Designing a minibinder for a Campylobacter type II secretion system protein

The site on this type II secretion system protein from Campylobacter sp. poses a problem of mixed chemistry. It is a long helical face rich in alanine, threonine, serine and asparagine, flanked by loops. A binder must cover small nonpolar patches while satisfying the polar groups between them, since burying such a group without a partner costs energy.

Target sequence: VILGILASVAVPRLAGTKADAEESAAVANLRTLVSDLNTYYVATGDISGTTTWSEITNVPLNDATKKAGDDGVSLKVGGKECIDVKFVAEKAAEGTTAAVPAHIKFTKNGTNSSGGVCKKVLDSEPIKAYFASKVGSTDGAMPIGSNIKLER

Starting binder, 65 residues forming two helices joined by a loop: SFKKILFYLMKMQKKVQKMKKEVVEQIKNSPSPSKEQMELLRMSMKMLNAIQKMEQKVIEEMMNS

Predicted complex (target, then binder):
Amino acid sequence: VILGILASVAVPRLAGTKADAEESAAVANLRTLVSDLNTYYVATGDISGTTTWSEITNVPLNDATKKAGDDGVSLKVGGKECIDVKFVAEKAAEGTTAAVPAHIKFTKNGTNSSGGVCKKVLDSEPIKAYFASKVGSTDGAMPIGSNIKLER
Amino acid sequence: SFKKILFYLMKMQKKVQKMKKEVVEQIKNSPSPSKEQMELLRMSMKMLNAIQKMEQKVIEEMMNS
Repeated sequence: VILGILASVAVPRLAGTKADAEESAAVANLRTLVSDLNTYYVATGDISGTTTWSEITNVPLNDATKKAGDDGVSLKVGGKECIDVKFVAEKAAEGTTAAVPAHIKFTKNGTNSSGGVCKKVLDSEPIKAYFASKVGSTDGAMPIGSNIKLER
Repeated sequence: SFKKILFYLMKMQKKVQKMKKEVVEQIKNSPSPSKEQMELLRMSMKMLNAIQKMEQKVIEEMMNS
């Protein structure tokens, strides 16, 4: 249902403007990044200390040569860093604290999130849905390495 | 194997994403994007969506096997 909602919203907003096209493409880029990371993790079983973001995805990132297990990167929107993403490894259950699965964490870019096409993208309903997702007590996160349905 | 299928789907996704990226650049560099450019963008996003759904289904089968 969420995927169907996102597809419906994205398609109507392509009607004839550069800004609408850029916004819709950016929403698709975030979905693609999450999908690429999850599929890579499931297929390879790990994000190793030498795995770069460029091995995982080709969406526009500020520095895809960074190591995905150690460093976050920023998804670019309109040529500017807009959505900061970070892979967080799983944590086993400990005492009364439940296990936390591996996840991707989203954060609004501190410099560019207040204006321009980046703000427009961050204010869109599809992107707000990603930021509303939770893993454990962490907001703005989606689990990685499990059966993730982008339509939730 | 399921892993081979996932690697193939990842390759397809990268090719479609590259096409989308090129169309987005064309649109950005044009004073007025053509109907053809907008339709290519829309089609590329539909293709990405379809590939991503196939990946989700393959992963579901892997987890249930």

All structures and changes in binding described here are computed, and none has been measured. Every substitution is in the binder, and each trial is built on and compared with the baseline, the best design so far.

1. What follows from K14N and K20V together? In the first helix, Lys14 hydrogen-bonds to the target's Glu55 backbone and Asn58, while Lys20 bonds to its Ala25 backbone and Asn29. Result: The variant scores far below the baseline. It has no reliable modelled pose. Shorter side chains may fail to reach these partners, but neither substitution can be blamed alone.

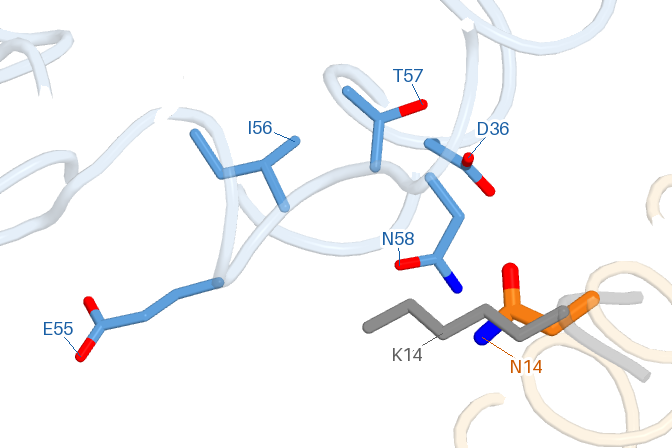
K14N near target Glu55 and Asn58, with the old side chain gray, the new one orange and target residues blue. In every panel, a dashed line is a polar contact in that particular model; the text follows the consensus of the predictions, so the two can differ.

2. How do Q13M and M38I fare? Gln13 touches target Thr32 and hydrogen-bonds to target Asp36; Met38, in the second helix, lies against target Ala21. Result: The pair is predicted to destabilize the complex. The binder's placement becomes uncertain. Methionine cannot replace the bond to aspartate, and branched isoleucine may fit differently, so either could contribute.

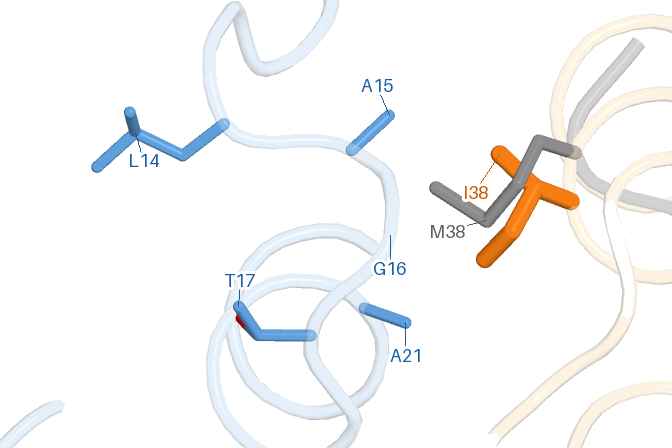
M38I with target Leu14, Thr17 and Ala21.

3. What is the effect of L6N with E60A? Leu6 rests on target Thr39 and Ala43, while Glu60 only grazes target Asn147. Result: This design falls far below the baseline. No dependable pose emerges. A polar amide on a patch of methyl groups is the likelier cause, though the two changes are not separated.

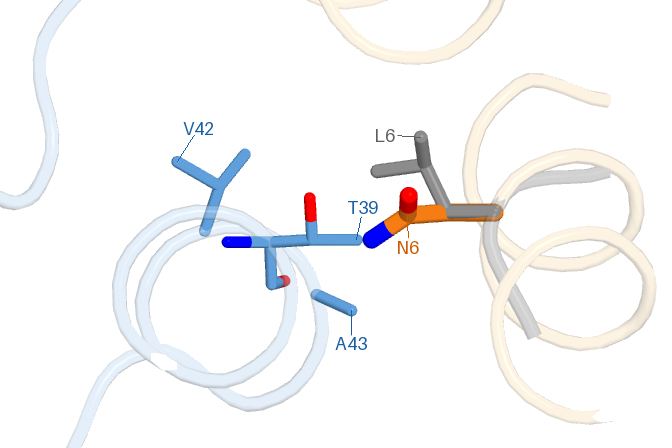
L6N, laid onto the earlier design's pose, with target Thr39, Val42 and Ala43.

4. Does R42M change anything? Arg42, in the second helix, makes no steady contact with the target. Result: A large destabilization of the complex is predicted. The variant cannot be placed with confidence, and the contacts do not explain why.

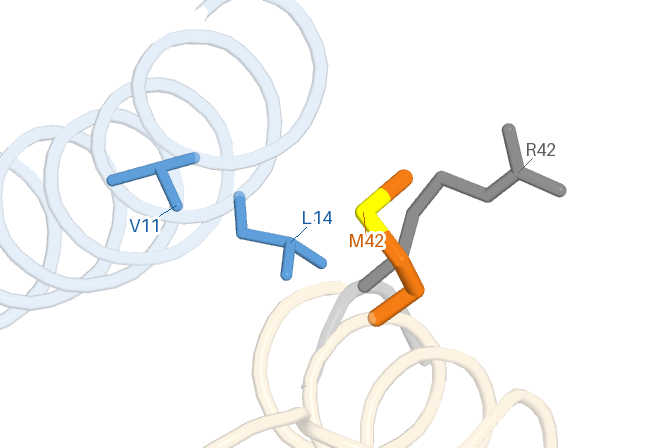
R42M with target Val11 and Leu14.

5. What does F7Y do? It adds a hydroxyl to Phe7, whose ring lies against target Ala43 and Thr44. Result: The variant scores far below the baseline. Its pose is unresolved, but the hydroxyl may crowd the site or be buried without a partner.

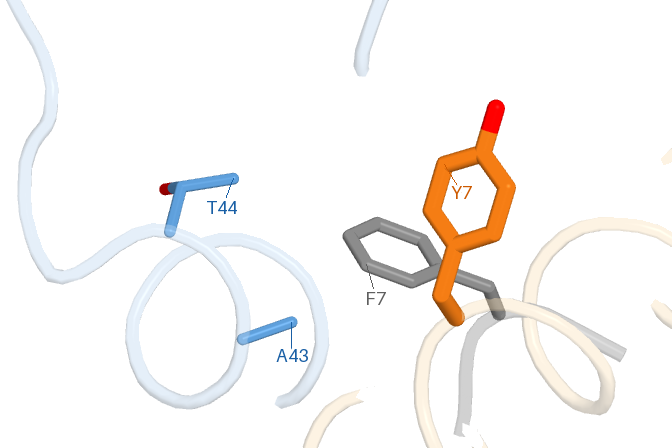
F7Y with target Ala43 and Thr44.

6. How do I27V and M45Q compare with the baseline? Ile27 touches target Ala21, and Met45 covers target Ser24 and Ala28. Result: Together they score far below it. No trustworthy pose is found. One substitution shortens a nonpolar side chain and the other introduces a polar one, so both may reduce hydrophobic coverage of the target's alanines.

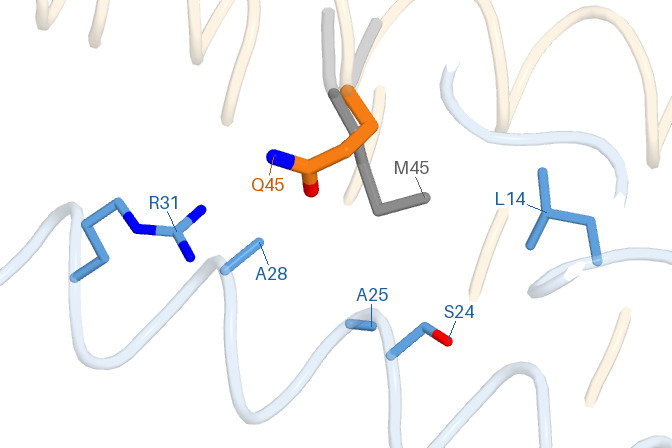
M45Q with target Ser24, Ala25 and Ala28.

7. What comes of K21N? Lys21, in the first helix, has no lasting target contact. Result: The substitution is predicted to stabilize the complex greatly, and the variant becomes the baseline. Asn21 hydrogen-bonds to the backbone of target Asn58 and touches target Pro60, while binder Lys14 gains a bond to the target's Ser54 backbone. A short amide appears well matched to this loop, and is less costly to hold still than a flexible lysine.

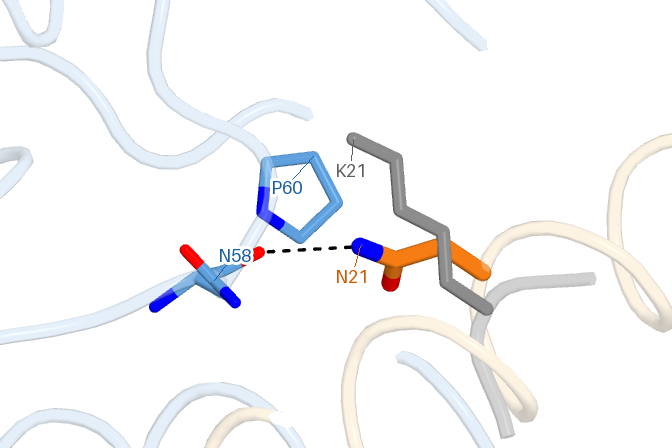
K21N with target Asn58 and Pro60.

8. What happens with N21D? It puts a carboxylate of similar shape in place of the amide that contacts target Asn58 and Pro60. Result: The variant scores below the baseline. Asp21 merely brushes the target, binder Lys14 loses its bond to target Ser54, and binder Lys20 no longer nestles against target Ala25. Unlike asparagine, the charged aspartate side chain cannot donate a hydrogen bond, which probably accounts for the difference.

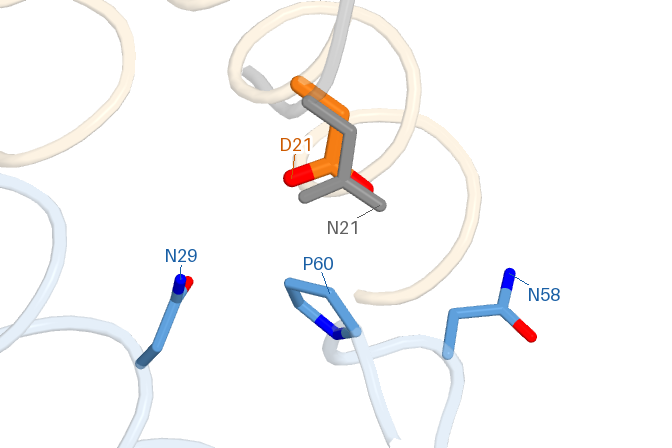
N21D with target Asn29, Asn58 and Pro60.

9. How does M38L fare? In the baseline, Met38 touches target Leu14 and Ala21. Result: The two designs score about level, so Met38 stays. Leu38 makes only glancing contact with target Thr17 and Ala21, and binder Ile27 and Lys28 lose some packing. Close contact from this methionine seems dispensable.

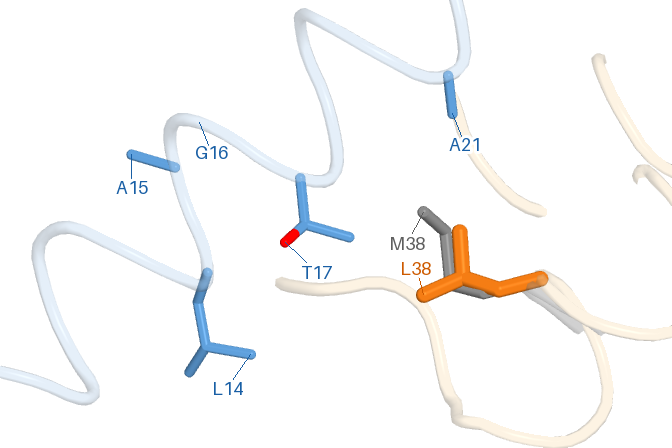
M38L with target Leu14, Thr17 and Ala21.

10. What does E60Q bring? It removes the charge from Glu60, which has no steady target partner. Result: Predicted stability is essentially unchanged, and the baseline stands. Gln60 hydrogen-bonds to target Asn147, but binder Asn21, Ile27 and Lys28 lose some contacts. These losses may cancel the gain, or a bond at the edge may simply be worth little.

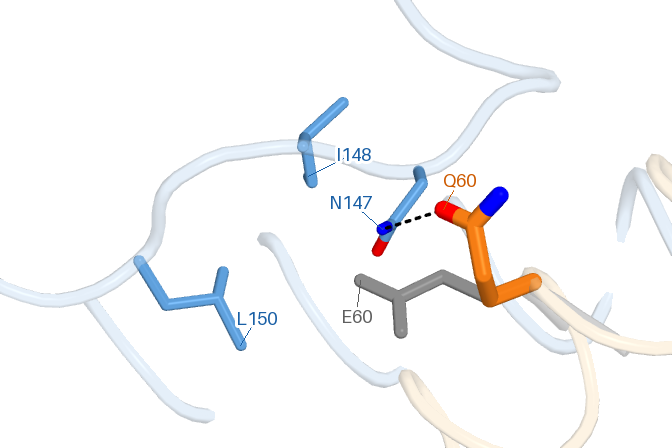
E60Q with target Asn147, Ile148 and Leu150.

11. What follows from Q13R with M45W? Gln13 meets target Thr32 and Asp36, and Met45 lies over target Ser24 and Ala28. Result: The pair is predicted to destabilize the complex severely. No convincing pose remains. Arginine could in principle pair with the aspartate, but both replacements are larger and may hold the helices apart. Their separate effects are unknown.

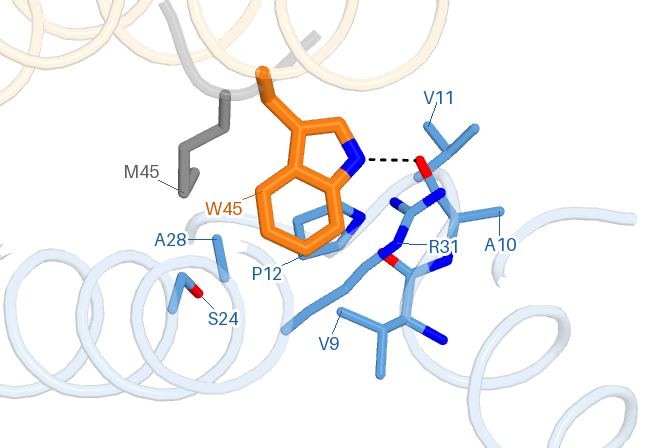
M45W with target Ser24, Ala28 and Arg31.

12. How do L6D and K28R perform together? Leu6 covers target Thr39 and Ala43; Lys28 touches target Glu22 and bonds through its backbone to target Lys18. Result: The variant scores far below the baseline. Arg28 keeps the backbone bond, forms a salt bridge with target Glu22 and touches target Gly78. Asp6, however, scarcely meets its patch, and binder Lys3, Asn21 and Glu55 lose contacts. Together with trial 3, this suggests that position 6 needs a nonpolar side chain, though neither trial isolates it.

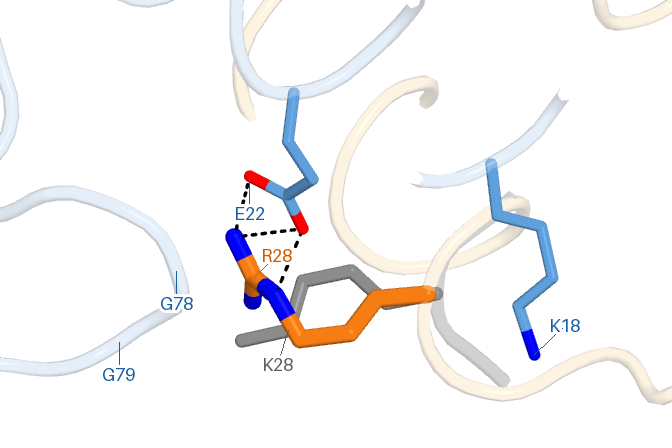
K28R with target Lys18, Glu22 and Gly78.

13. What is the effect of M10L with S30G? Met10 lies against target Thr39 and Tyr40, and Ser30, in the binder's loop, bonds through its backbone to target Lys18. Result: This design scores above the baseline and replaces it. Leu10 touches target Asp36 and Tyr40, Gly30 keeps the backbone bond, and binder Pro33 gains contact with target Thr17. Leucine may fit more snugly, or glycine may let the loop settle; the credit cannot be divided.

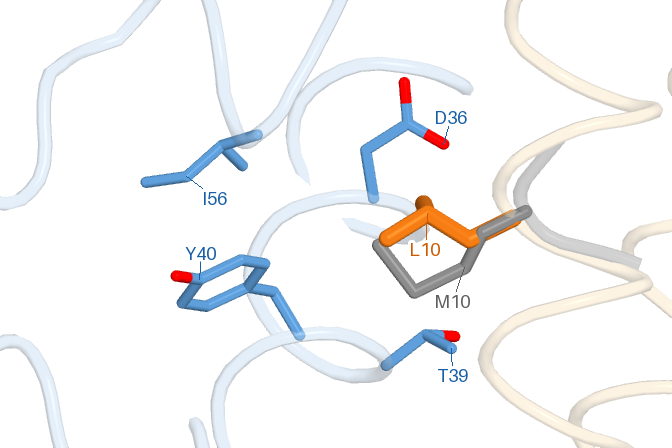
M10L with target Asp36, Thr39 and Tyr40.

14. What does the isomer swap I27L do? Ile27 sits against target Lys18 and Ala21. Result: The complex is predicted to be destabilized. Leu27 hardly reaches either residue, and binder Pro33 loses target Thr17. Size and hydrophobicity are nearly unchanged, so the position of the branch probably matters.

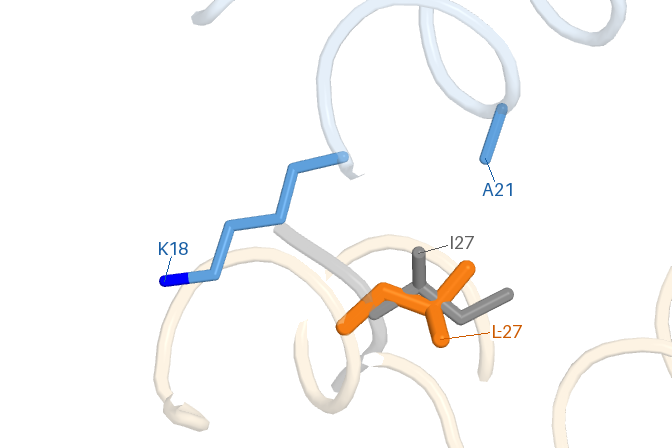
I27L with target Lys18 and Ala21.

15. How does Q52Y compare? Gln52, in the second helix, hydrogen-bonds to target Arg31 and Thr32 and touches target Ser35. Result: It scores on a par with the baseline, which is kept. Tyr52 lies against target Ser35 and Leu150 and bonds to the backbone of target Ile148 and Leu150. It apparently trades one set of interactions for another of similar value.

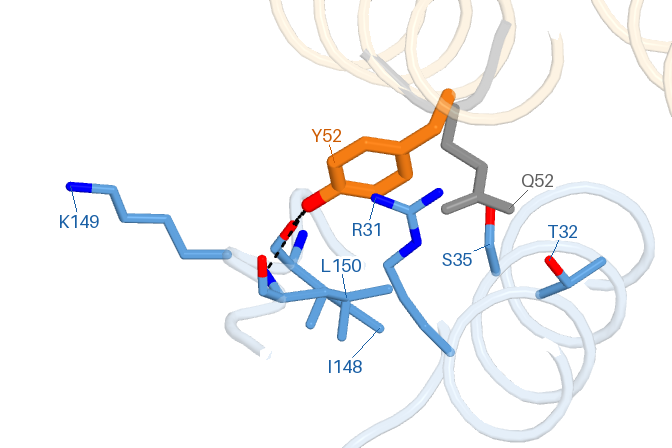
Q52Y with target Arg31, Thr32, Ser35, Ile148 and Leu150.

16. What comes of K20M with M62K? Lys20 touches target Ala25 and hydrogen-bonds to its backbone and to target Asn29; Met62 touches target Val42. Result: The pair is predicted to stabilize the complex and is carried forward. Met20 retains the Ala25 contact without the bonds, and Lys62 has no steady partner. Binder Phe2, Phe7 and Leu10 gain contact with target Val42, Tyr40 and Thr39, respectively. Closer seating of the first helix may explain the gain, as may methionine's long, uncharged chain at position 20, but neither substitution is tested alone.

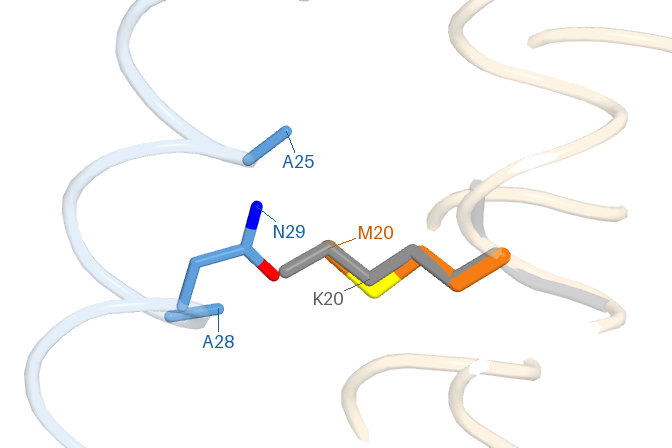
K20M with target Ala25, Ala28 and Asn29.

17. What does K3Q do? Lys3, near the start of the first helix, rests against target Ala43. Result: There is no clear predicted change, so Lys3 remains. Gln3 bonds to the backbone of that alanine. Binder Gln56 and Ile59 gain contacts with target Ile148 and Asn147, while binder Leu10 loses target Thr39. This peripheral position seems to accept either long polar side chain.

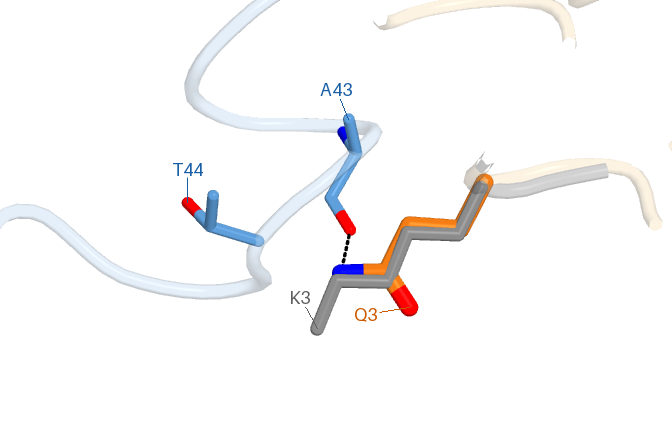
K3Q with target Ala43 and Thr44.

18. How do Q17F and K28E fare? Gln17 hydrogen-bonds to target Asn29 and touches target Asn58 and Val59; Lys28 keeps its backbone bond to target Lys18 and touches target Gly78. Result: The design lands far below the baseline. Its pose cannot be established. Phenylalanine brings bulk without hydrogen bonding, and glutamate may be repelled by target Glu22, so either could be responsible.

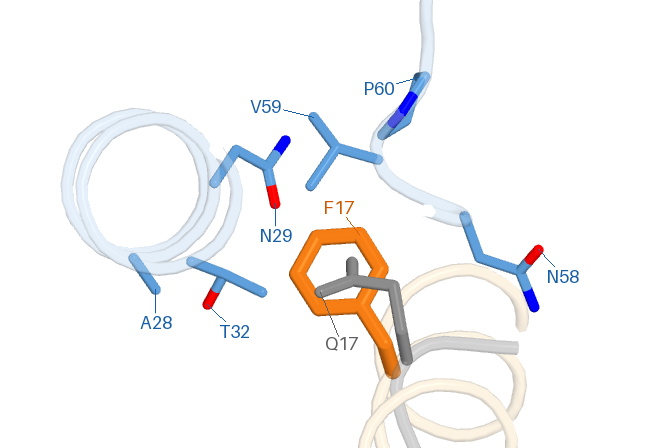
Q17F with target Asn29, Asn58 and Val59.

19. What follows from K14G with K28Q? Lys14 bonds to the target's Ser54 and Glu55 backbone and contacts its Thr57 and Asn58; Lys28 meets target Lys18 and Gly78. Result: The variant scores about even with the baseline and is not adopted. Gly14 only skims target Asn58, but binder Lys18 now touches that residue. Gln28 keeps the old contacts and adds target Glu22. These gains may compensate, or Lys14 may matter less than its bonds suggest, a further reason not to pin trial 1 on its loss alone.

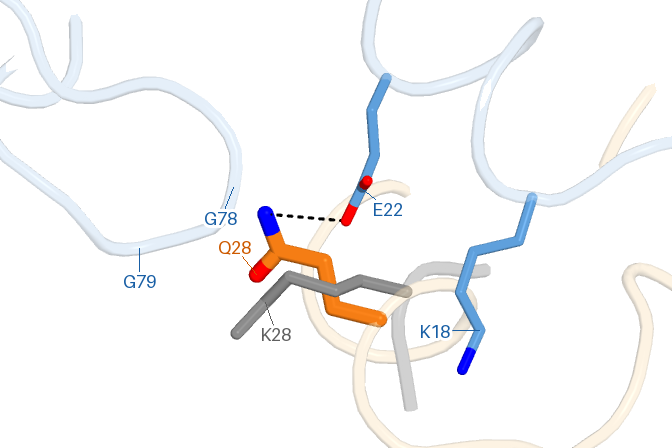
K28Q with target Lys18, Glu22 and Gly78.

The best design overall comes from trial 16 and carries M10L, K20M, K21N, S30G and M62K. It scores far above the starting binder, and its interface is modelled with confidence.

Final sequence: SFKKILFYLLKMQKKVQKMMNEVVEQIKNGPSPSKEQMELLRMSMKMLNAIQKMEQKVIEEKMNS

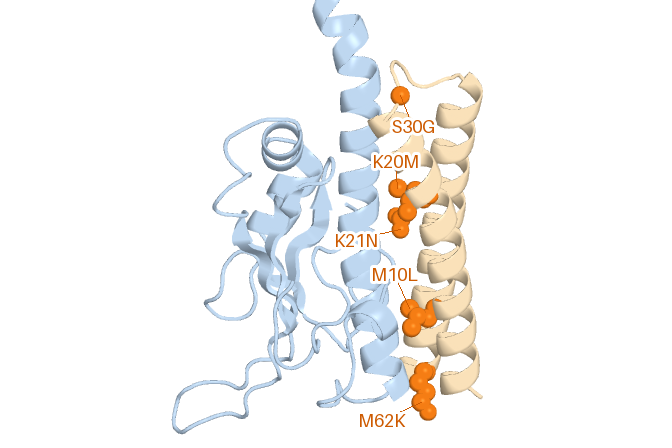
The final complex, with the target pale blue, the binder pale orange and side chains that differ from the start shown as orange spheres.

What does this target want from a binder? The predictions favor nonpolar side chains of the right shape along its helical face: binder Leu6, Phe7 and Leu10 over target Thr39, Tyr40 and Ala43, binder Ile27 against target Lys18 and Ala21, and binder Met45 over target Ser24 and Ala28. Between these patches they favor neutral amides, most clearly binder Asn21 at the target's Asn58 backbone, and probably binder Gln13 and Gln17 at target Asp36 and Asn29. Binder Met20 and Gly30 belong to favorable pairs, while positions 3, 38, 52 and 60 each tolerate an alternative.

On the binder, the predictions argue against aspartate at 21, tyrosine at 7, leucine at 27 and, for unexplained reasons, methionine at 42. Less certainly, because the evidence comes from paired substitutions, they disfavor polar residues at 6 and 45 and added bulk at 13, 17 and 45. An extra hydrogen bond or salt bridge does not by itself guarantee better predicted binding, so the nonpolar fit should be preserved when one is added.